The target is a DUF4840 domain-containing protein from Prevotellaceae.

Target sequence: MKTIKMLFSVLIASTVLCSCSNDEEYSPMVASSVLNSLYVSVSDKQGEPMNSAELLSDGGFSVIEKKSKKKAKVAVRDYEGTEMLAFDVGLPDMKSMVYNEDRTEAQGTVELVMNIKGMKMPMIVNFIFTSSKDAAMFGGNGIRIKSIEYSNKAIRPTEKMGINSIRIRYDGKNTAIEPW

Starting binder: SLEENLEIISTYQQLLTNLIEQLIKYKELKENGEGDDETDVIIEQLESKIEVVIDAFADFLKKIQQ

A model of the two together, with the target as the first chain:
């Protein structure tokens, strides 16, 4: 672990020293470089939202990344008038990304298991990575959620200002995923 | 390969640089009294994203040190 911590110290110092190379005229693209936030509303069959704070505190909502077994840090956040369960999805393995021919774009996946009141929902989060060799155009590389797959269905989350949002309908026996 | 690993390291460095630069800008807005309620949320989001990128970078570095 000392070697890893020392490498992080060098990389963070290197990152700070390289910060002057970024062009301020492209700051909006720099601000949007990692778009991995996922907001979840759990609702009943009629679409009435369940209490997110109670779900979280009762252990009725959790997210585990399948490969790492790491448990996501879930918070309750007010989003457009609804209290939602919010967390950041872990990033895909960069070595396993599949690039297009000119290497301007790549795709990768993260598998997670969402647990709602004991019901396990294995999901595949599809990411798109954009590589820019022209820093003046985009300020560099970016990664974002493209789609989420559950139960042989793929949806595109509702996306606004870097936040991806979905609804899970839960009736005690069955679950369904949809954009929020 | 070594070239592929260096490219991935450079990618993580660029992602962290972009996030850290934005975090500094929003913290400065807050310190100057120019921030609002959304500024605090954006700062929290940037800090969380930095943590996620650092975790992914650490996992990658452990793999190539084997």
């Amino acid at each position: 672990m000392k070697t890893i911590k020392m490498l992080f110290s060098v990389l963070i110092a290197s990152t700070v020293l390289c910060s002057c190379s970024n062009d301020e005229e492209y700051s909006p693209m720099v601000a949007s470089s990692v778009l991995n936030s996922l907001y979840v509303s759990v609702s009943d069959k009629q679409g009435e939202p369940m209490n997110s704070a109670e779900l979280l505190s009762d252990g009725g909502f959790s997210v585990i990344e399948k490969k790492s077994k790491k448990k996501a840090k879930v918070a309750v956040r007010d989003y457009e008038g609804t209290e939602m369960l919010a967390f950041d999805v872990g990033l895909p393995d960069m070595k396993s990304m599949v690039y297009n021919e000119d290497r301007t774009e790549a795709q990768g996946t993260v598998e997670l298991v969402m647990n709602i009141k004991g019901m396990k929902m294995p999901m595949i989060v599809n990411f798109i990575f954009t590589s820019s060799k022209d820093a003046a155009m985009f300020g560099g590389n970016g990664i974002r959620i493209k789609s989420i797959e559950y139960s042989n269905k793929a949806i595109r989350p509702t996306e606004k200002m870097g936040i991806n949002s979905i609804r899970i309908r839960y009736d005690g026996k069955n679950t369904a995923i949809e954009p929020w | 390969s070594l070239e592929e690993n260096l490219e991935i390291i450079s990618t993580y460095q660029q992602l962290l640089t972009n996030l850290i630069e934005q975090l500094i800008k929003y913290k400065e807005l807050k310190e100057n009294g120019e921030g609002d309620d959304e500024t605090d949320v954006i700062i929290e989001q940037l800090e969380s994203k930095i943590e996620v990128v650092i975790d992914a970078f650490a996992d990658f570095l452990k793999k190539i040190q084997q």

Nothing here is measured; all structures and effects are computed predictions.

## Candidate 1

What happens to binding with N to D at position 5 and E to K at position 21, both in the binder's first helix?

It likely goes up, and this becomes the working design. D5 turns a hydrogen bond with target K95 into a salt bridge. K21 lies against target S19 and pairs with D23, whereas E21 only grazed C20. Both swaps match opposite charges, so either could be responsible.

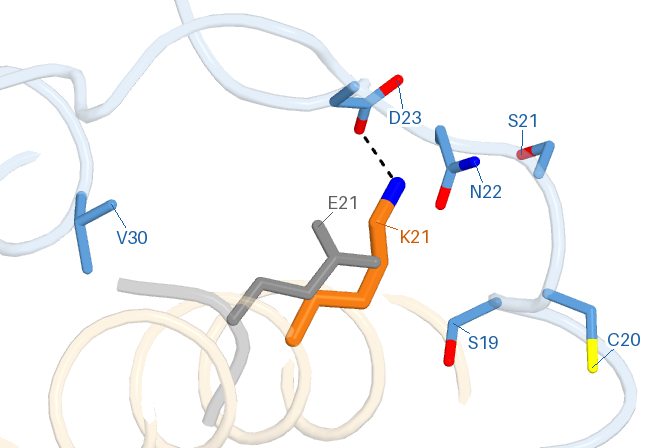
E to K at position 21 near target S19, C20 and D23, with the old side chain gray, the new one orange and target residues blue. The close-ups each come from a single predicted structure, whose polar contacts are dashed; only those that persist from model to model count as bonds in the text.

## Candidate 2

What is the net effect of L to M at position 46, K to E at 49 and D to E at 55, all in the second helix?

A large predicted loss, with no reliable docking. L46 had no lasting contact, and D55 paired with target K70. K49 hydrogen-bonded to target N36, S37 and the V34 backbone, a donor role glutamate cannot fill, making that swap the main suspect.

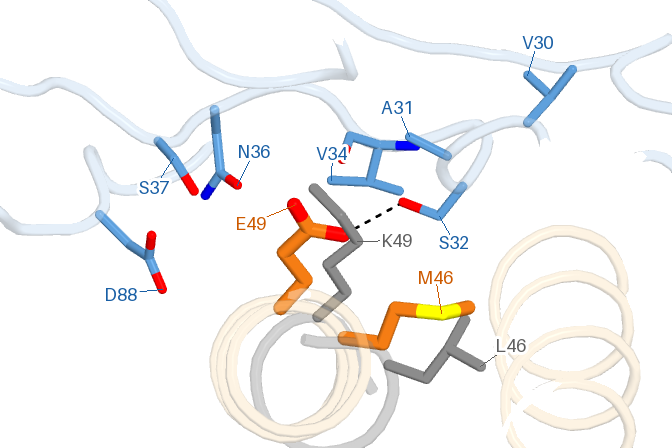
K to E at position 49 and L to M at 46, near target V34, N36 and S37.

## Candidate 3

How does predicted affinity respond to L to F at position 16, K to Y at 49 and E to L at 51?

It falls sharply, and the binder's placement becomes uncertain. L16 only brushed the target, but the other swaps remove K49's hydrogen-bonding amine and E51's charge partnership with target K73. Their shares cannot be separated.

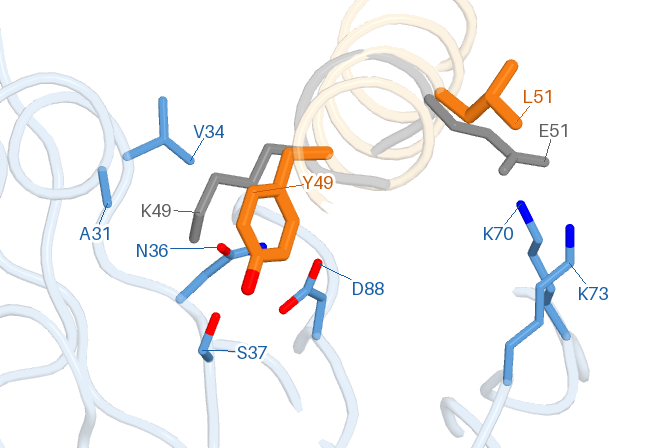
K to Y at position 49 and E to L at 51, overlaid on the earlier pose near target N36 and K73.

## Candidate 4

What happens to binding with K to Q at position 21 and F to Y at 57?

It likely stays put, so the working design stands. Q21 gives up the salt bridge to target D23, and Y57 loses phenylalanine's packing against target F8 and L11. These contacts appear dispensable.

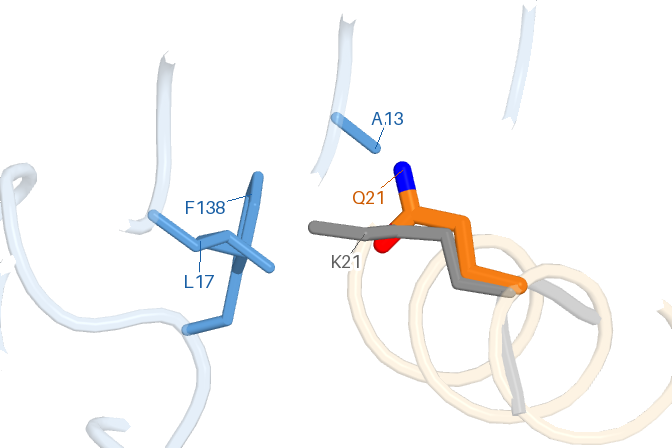
K to Q at position 21, with the old binder overlaid on the new pose, near target L17 and F138.

## Candidate 5

What is the net effect of S to R at position 48, K to F at 49 and E to P at 51?

A large predicted loss, with no dependable pose. The replaced residues bonded to target D88, the V34–S37 stretch and K73, respectively. Proline may also distort the second helix, so several causes are plausible.

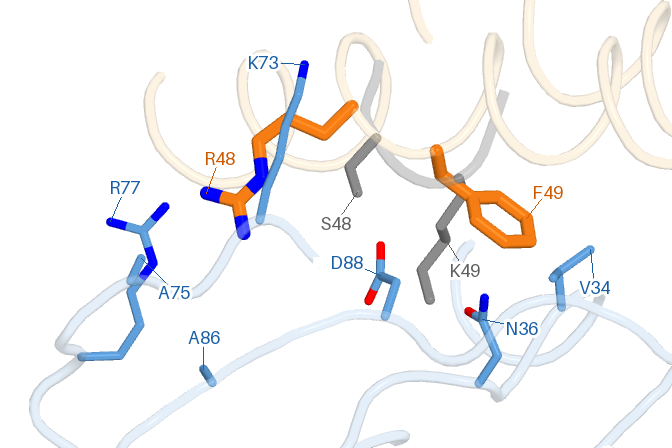
K to F at position 49 and S to R at 48, overlaid on the earlier pose near target V34, N36 and D88.

## Candidate 6

How does predicted affinity respond to E to D at position 44 and K to R at 49?

It holds steady, and neither swap is kept. D44 preserves the salt bridge to target R77. R49 still bonds to target S37 and the V34 backbone, trading N36 for S32 and the G162 backbone. Another long, positive side chain can apparently stand in for lysine.

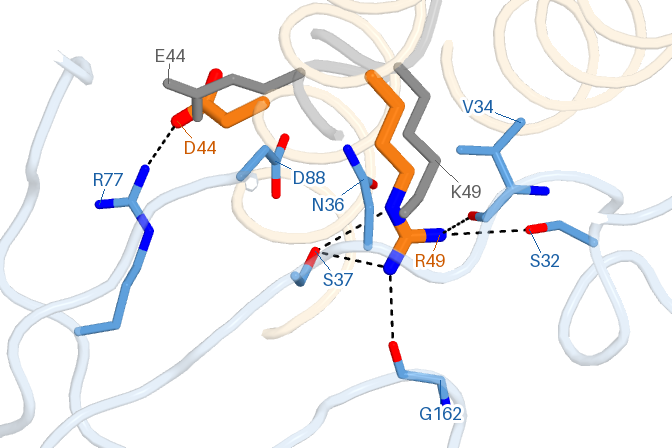
K to R at position 49 and E to D at 44, near target V34, S37 and R77.

## Candidate 7

What happens to binding with T to I at position 11?

It likely goes up, and I11 joins the working design. Both residues rest against target M94 and F129, but isoleucine replaces a hydroxyl with hydrocarbon, which probably suits this nonpolar patch better. The gain comes even though binder K21 loses its salt bridge.

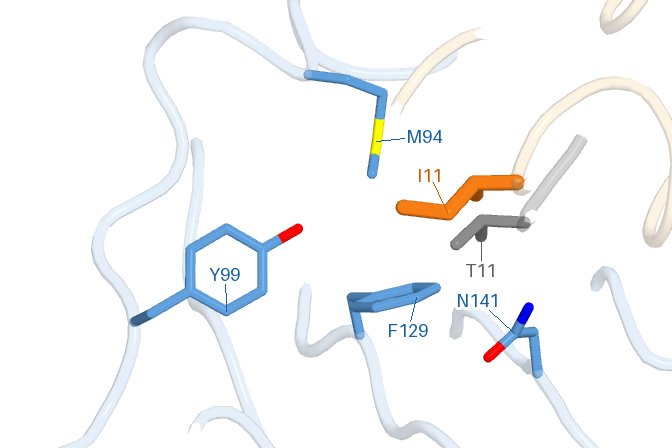
T to I at position 11, near target M94 and F129.

## Candidate 8

What is the net effect of K to H at position 49?

A large predicted loss. H49 still bonds to target N36 and the V34 backbone and adds a bond to S32, but misses S37. Binder Q45 also loses its bond to target Y39. Histidine is shorter and mostly neutral, suggesting that this site needs reach or charge as well as hydrogen bonds.

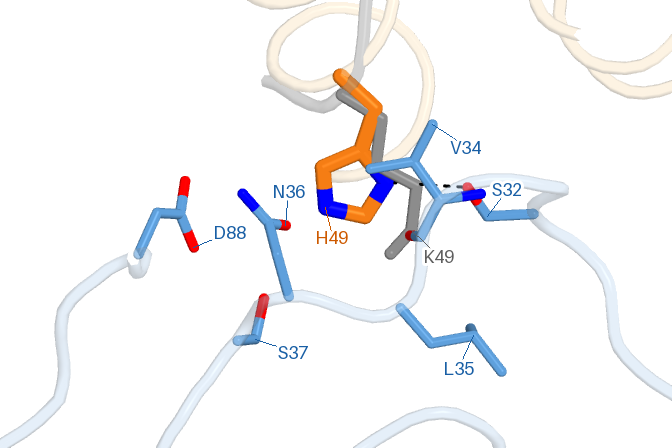
K to H at position 49, near target S32, V34, N36 and S37.

## Candidate 9

How does predicted affinity respond to T to N at position 17, Y to S at 26 and K to Q at 49?

It falls sharply. N17 only skims target C18, where threonine packed, and S26 loses a faint contact with target A31. Neutral Q49 holds the target's V34 backbone but releases N36 and S37, and binder D55 separates from target K70. Losing lysine is the likeliest cause, though it is not isolated here.

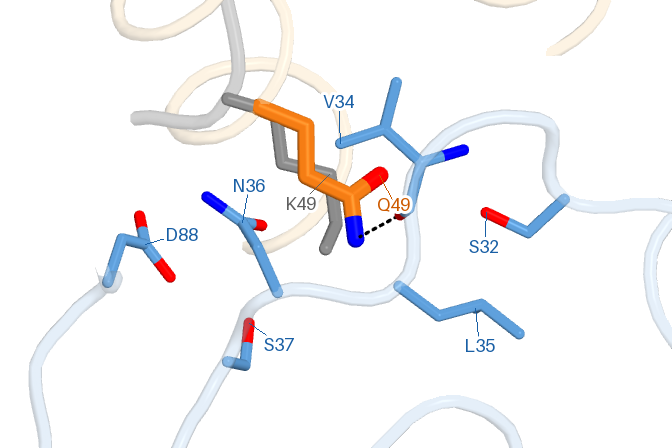
K to Q at position 49, near target V34, N36 and S37.

## Candidate 10

What happens to binding with K to Y at position 25?

It likely stays put, and the swap is dropped. Lysine scarcely reached target Y26, while tyrosine packs against target P28. Aromatic rings often suit proline, but this contact brings no evident benefit.

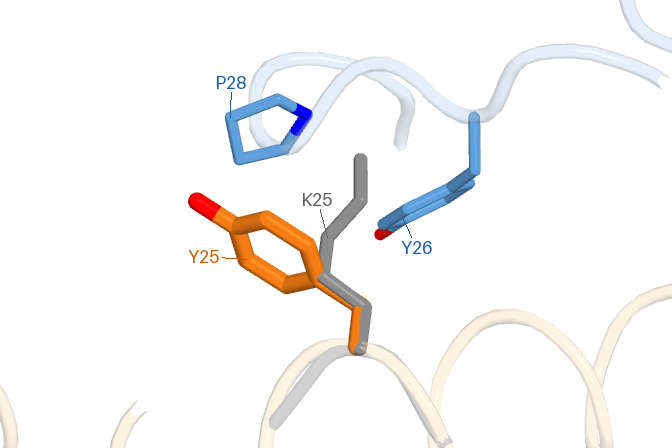
K to Y at position 25, with the old binder overlaid on the new pose, near target Y26 and P28.

## Candidate 11

What is the net effect of D to N at position 5 and I to T at 11?

A predicted loss. Restoring these starting residues reduces the salt bridge with target K95 to a hydrogen bond, and T11 touches target F129 but no longer M94. This fits isoleucine's earlier benefit, while leaving D5's own contribution unresolved.

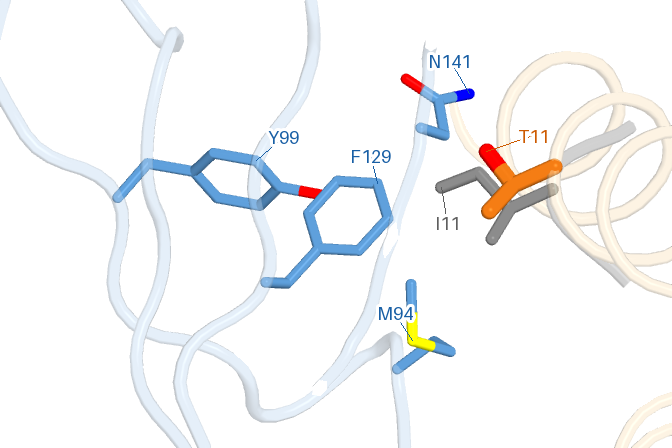
I to T at position 11, near target M94 and F129.

## Candidate 12

How does predicted affinity respond to F to Y at position 57 alone?

It holds steady, and F57 stays. Phenylalanine lay against target L7 in the working design, whereas the more polar tyrosine finds no lasting partner. This position seems to contribute little.

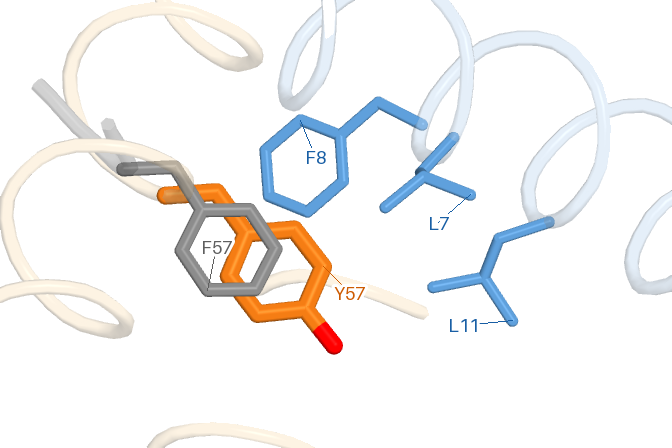
F to Y at position 57, near target L7, F8 and L11.

## Candidate 13

What happens to binding with K to I at position 25 and E to K at 51?

It likely goes down. I25 gains packing against target Y26 and P28, but K51 forfeits the salt bridge to target K73, and binder D55 loses its link to target K70. Charge reversal near these target lysines is the more plausible cause.

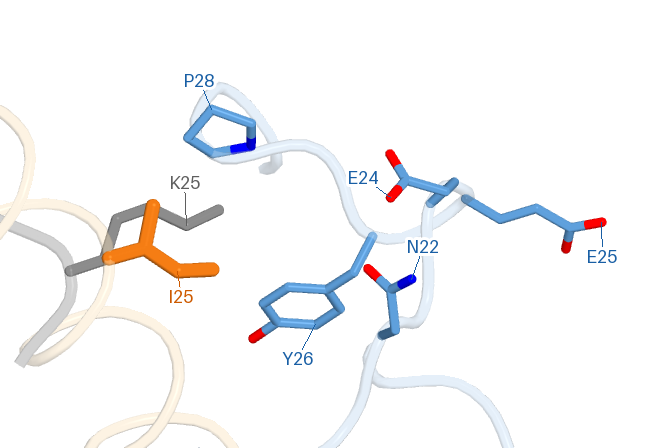
K to I at position 25, near target Y26 and P28.

## Candidate 14

What is the net effect of K to L at position 49?

A large predicted loss, and this single swap leaves the binder without a credible placement. Leucine has no charge, and its side chain cannot hydrogen-bond to target N36, S37 or the V34 backbone. Nonpolar bulk seems a poor substitute here.

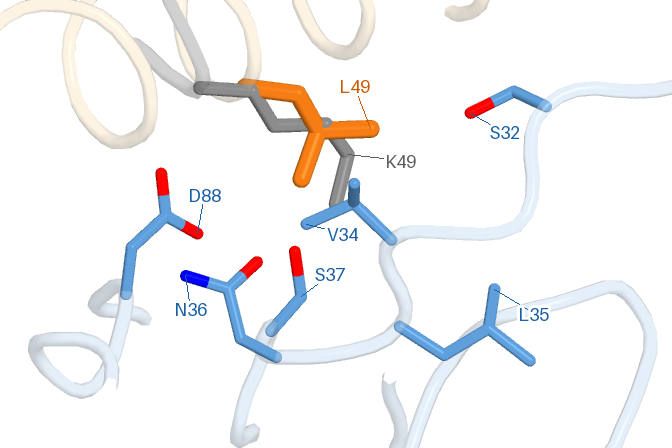
K to L at position 49, near target V34, N36 and S37.

## Candidate 15

How does predicted affinity respond to K to Y at position 49 and E to Q at 51?

It falls sharply, again without a trustworthy pose. Q51 cannot form a salt bridge with target K73, and tyrosine's rigid, neutral ring probably cannot reproduce K49's bonds around target N36. Either swap may contribute.

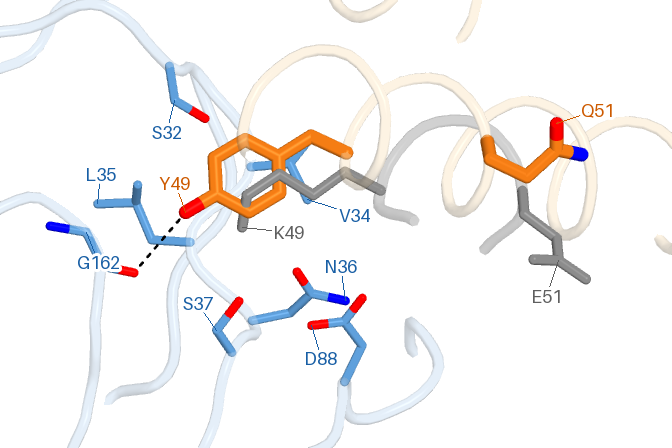
K to Y at position 49 and E to Q at 51, near target N36, S37 and D88.

## Candidate 16

What happens to binding with T to H at position 17, N to V at 18 and K to T at 21?

It likely stays put, and none is kept. Position 17 trades target C18 for F138, V18 loses asparagine's bond to the target's S33 backbone, and T21 sheds only glancing contacts. This stretch appears tolerant, though gains and losses could cancel.

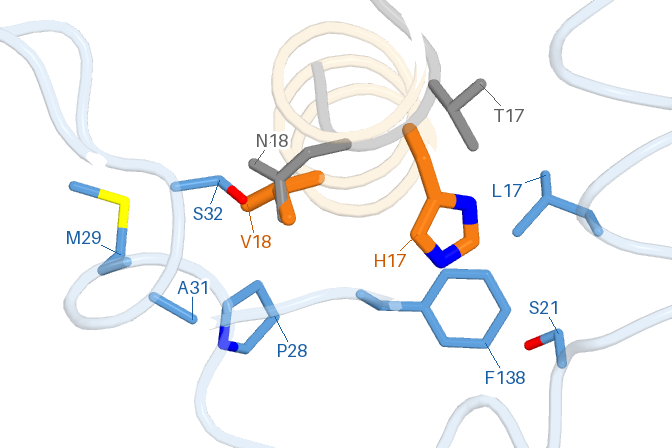
N to V at position 18 and T to H at 17, near target A31, S32 and F138.

## Candidate 17

What is the net effect of L to W at position 15, I to T at 54 and K to E at 63?

A large predicted gain, and all three enter the working design. L15 packed against target V34. W15 also reaches L91, M94, F129 and I143, and hydrogen-bonds to the N141 backbone. Position 54 has no stable contact either way, while E63 replaces a salt bridge to target D93 with like charges close together. Tryptophan filling a nonpolar pocket is the probable source of the gain, although it is never tried alone.

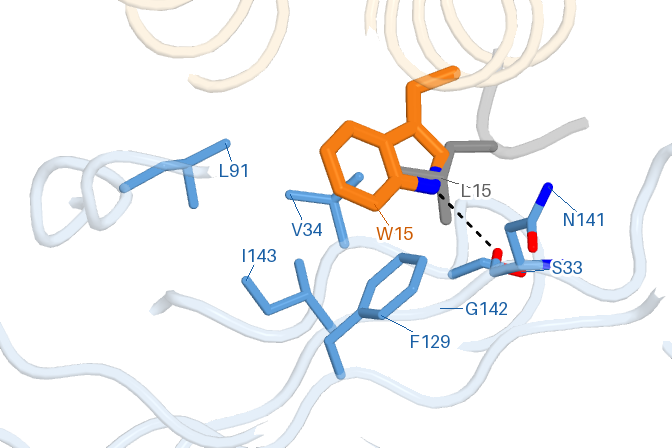
L to W at position 15, near target V34, L91, F129, N141 and I143.

## What the predictions favor

Candidate 17 is the best overall, with a confidently modelled interface and far stronger predicted binding than the start. It carries D5, I11, W15, K21, T54 and E63.

Final binder: SLEEDLEIISIYQQWLTNLIKQLIKYKELKENGEGDDETDVIIEQLESKIEVVTDAFADFLKEIQQ

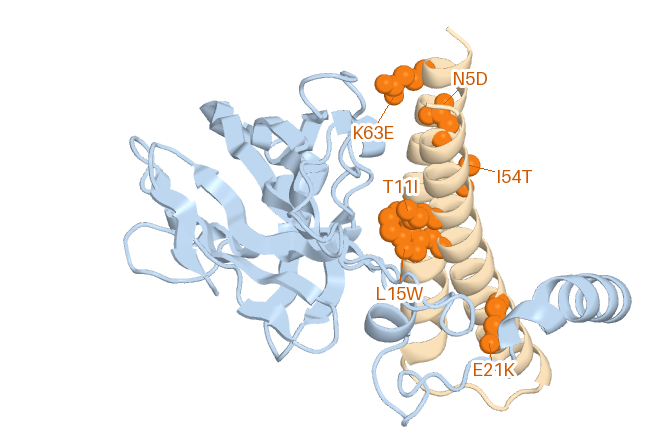
The final complex, with the target pale blue, the binder pale orange and side chains that differ from the start as orange spheres.

On the first helix, the predictions favor nonpolar packing around target M94 and F129: isoleucine at 11 and probably tryptophan at 15, supported by binder I8 and Y12. An acid at 5 complements target K95, though its separate benefit is unproven.

On the second helix, they favor a long, positive side chain at 49. In the final model, K49 bonds to target N36, S37 and the V34 backbone and forms a salt bridge with D88. Arginine appears tolerated, but every candidate with a neutral or acidic residue there fares far worse. Keeping an acid at 51 also looks prudent, although it only ever changes alongside other swaps.

Changes at 17, 18, 21, 25 and 57 show no clear benefit of their own, and E63's presence is no evidence that like charges help. Above all, the predictions favor covering the target's nonpolar patch while keeping the positive charge at 49.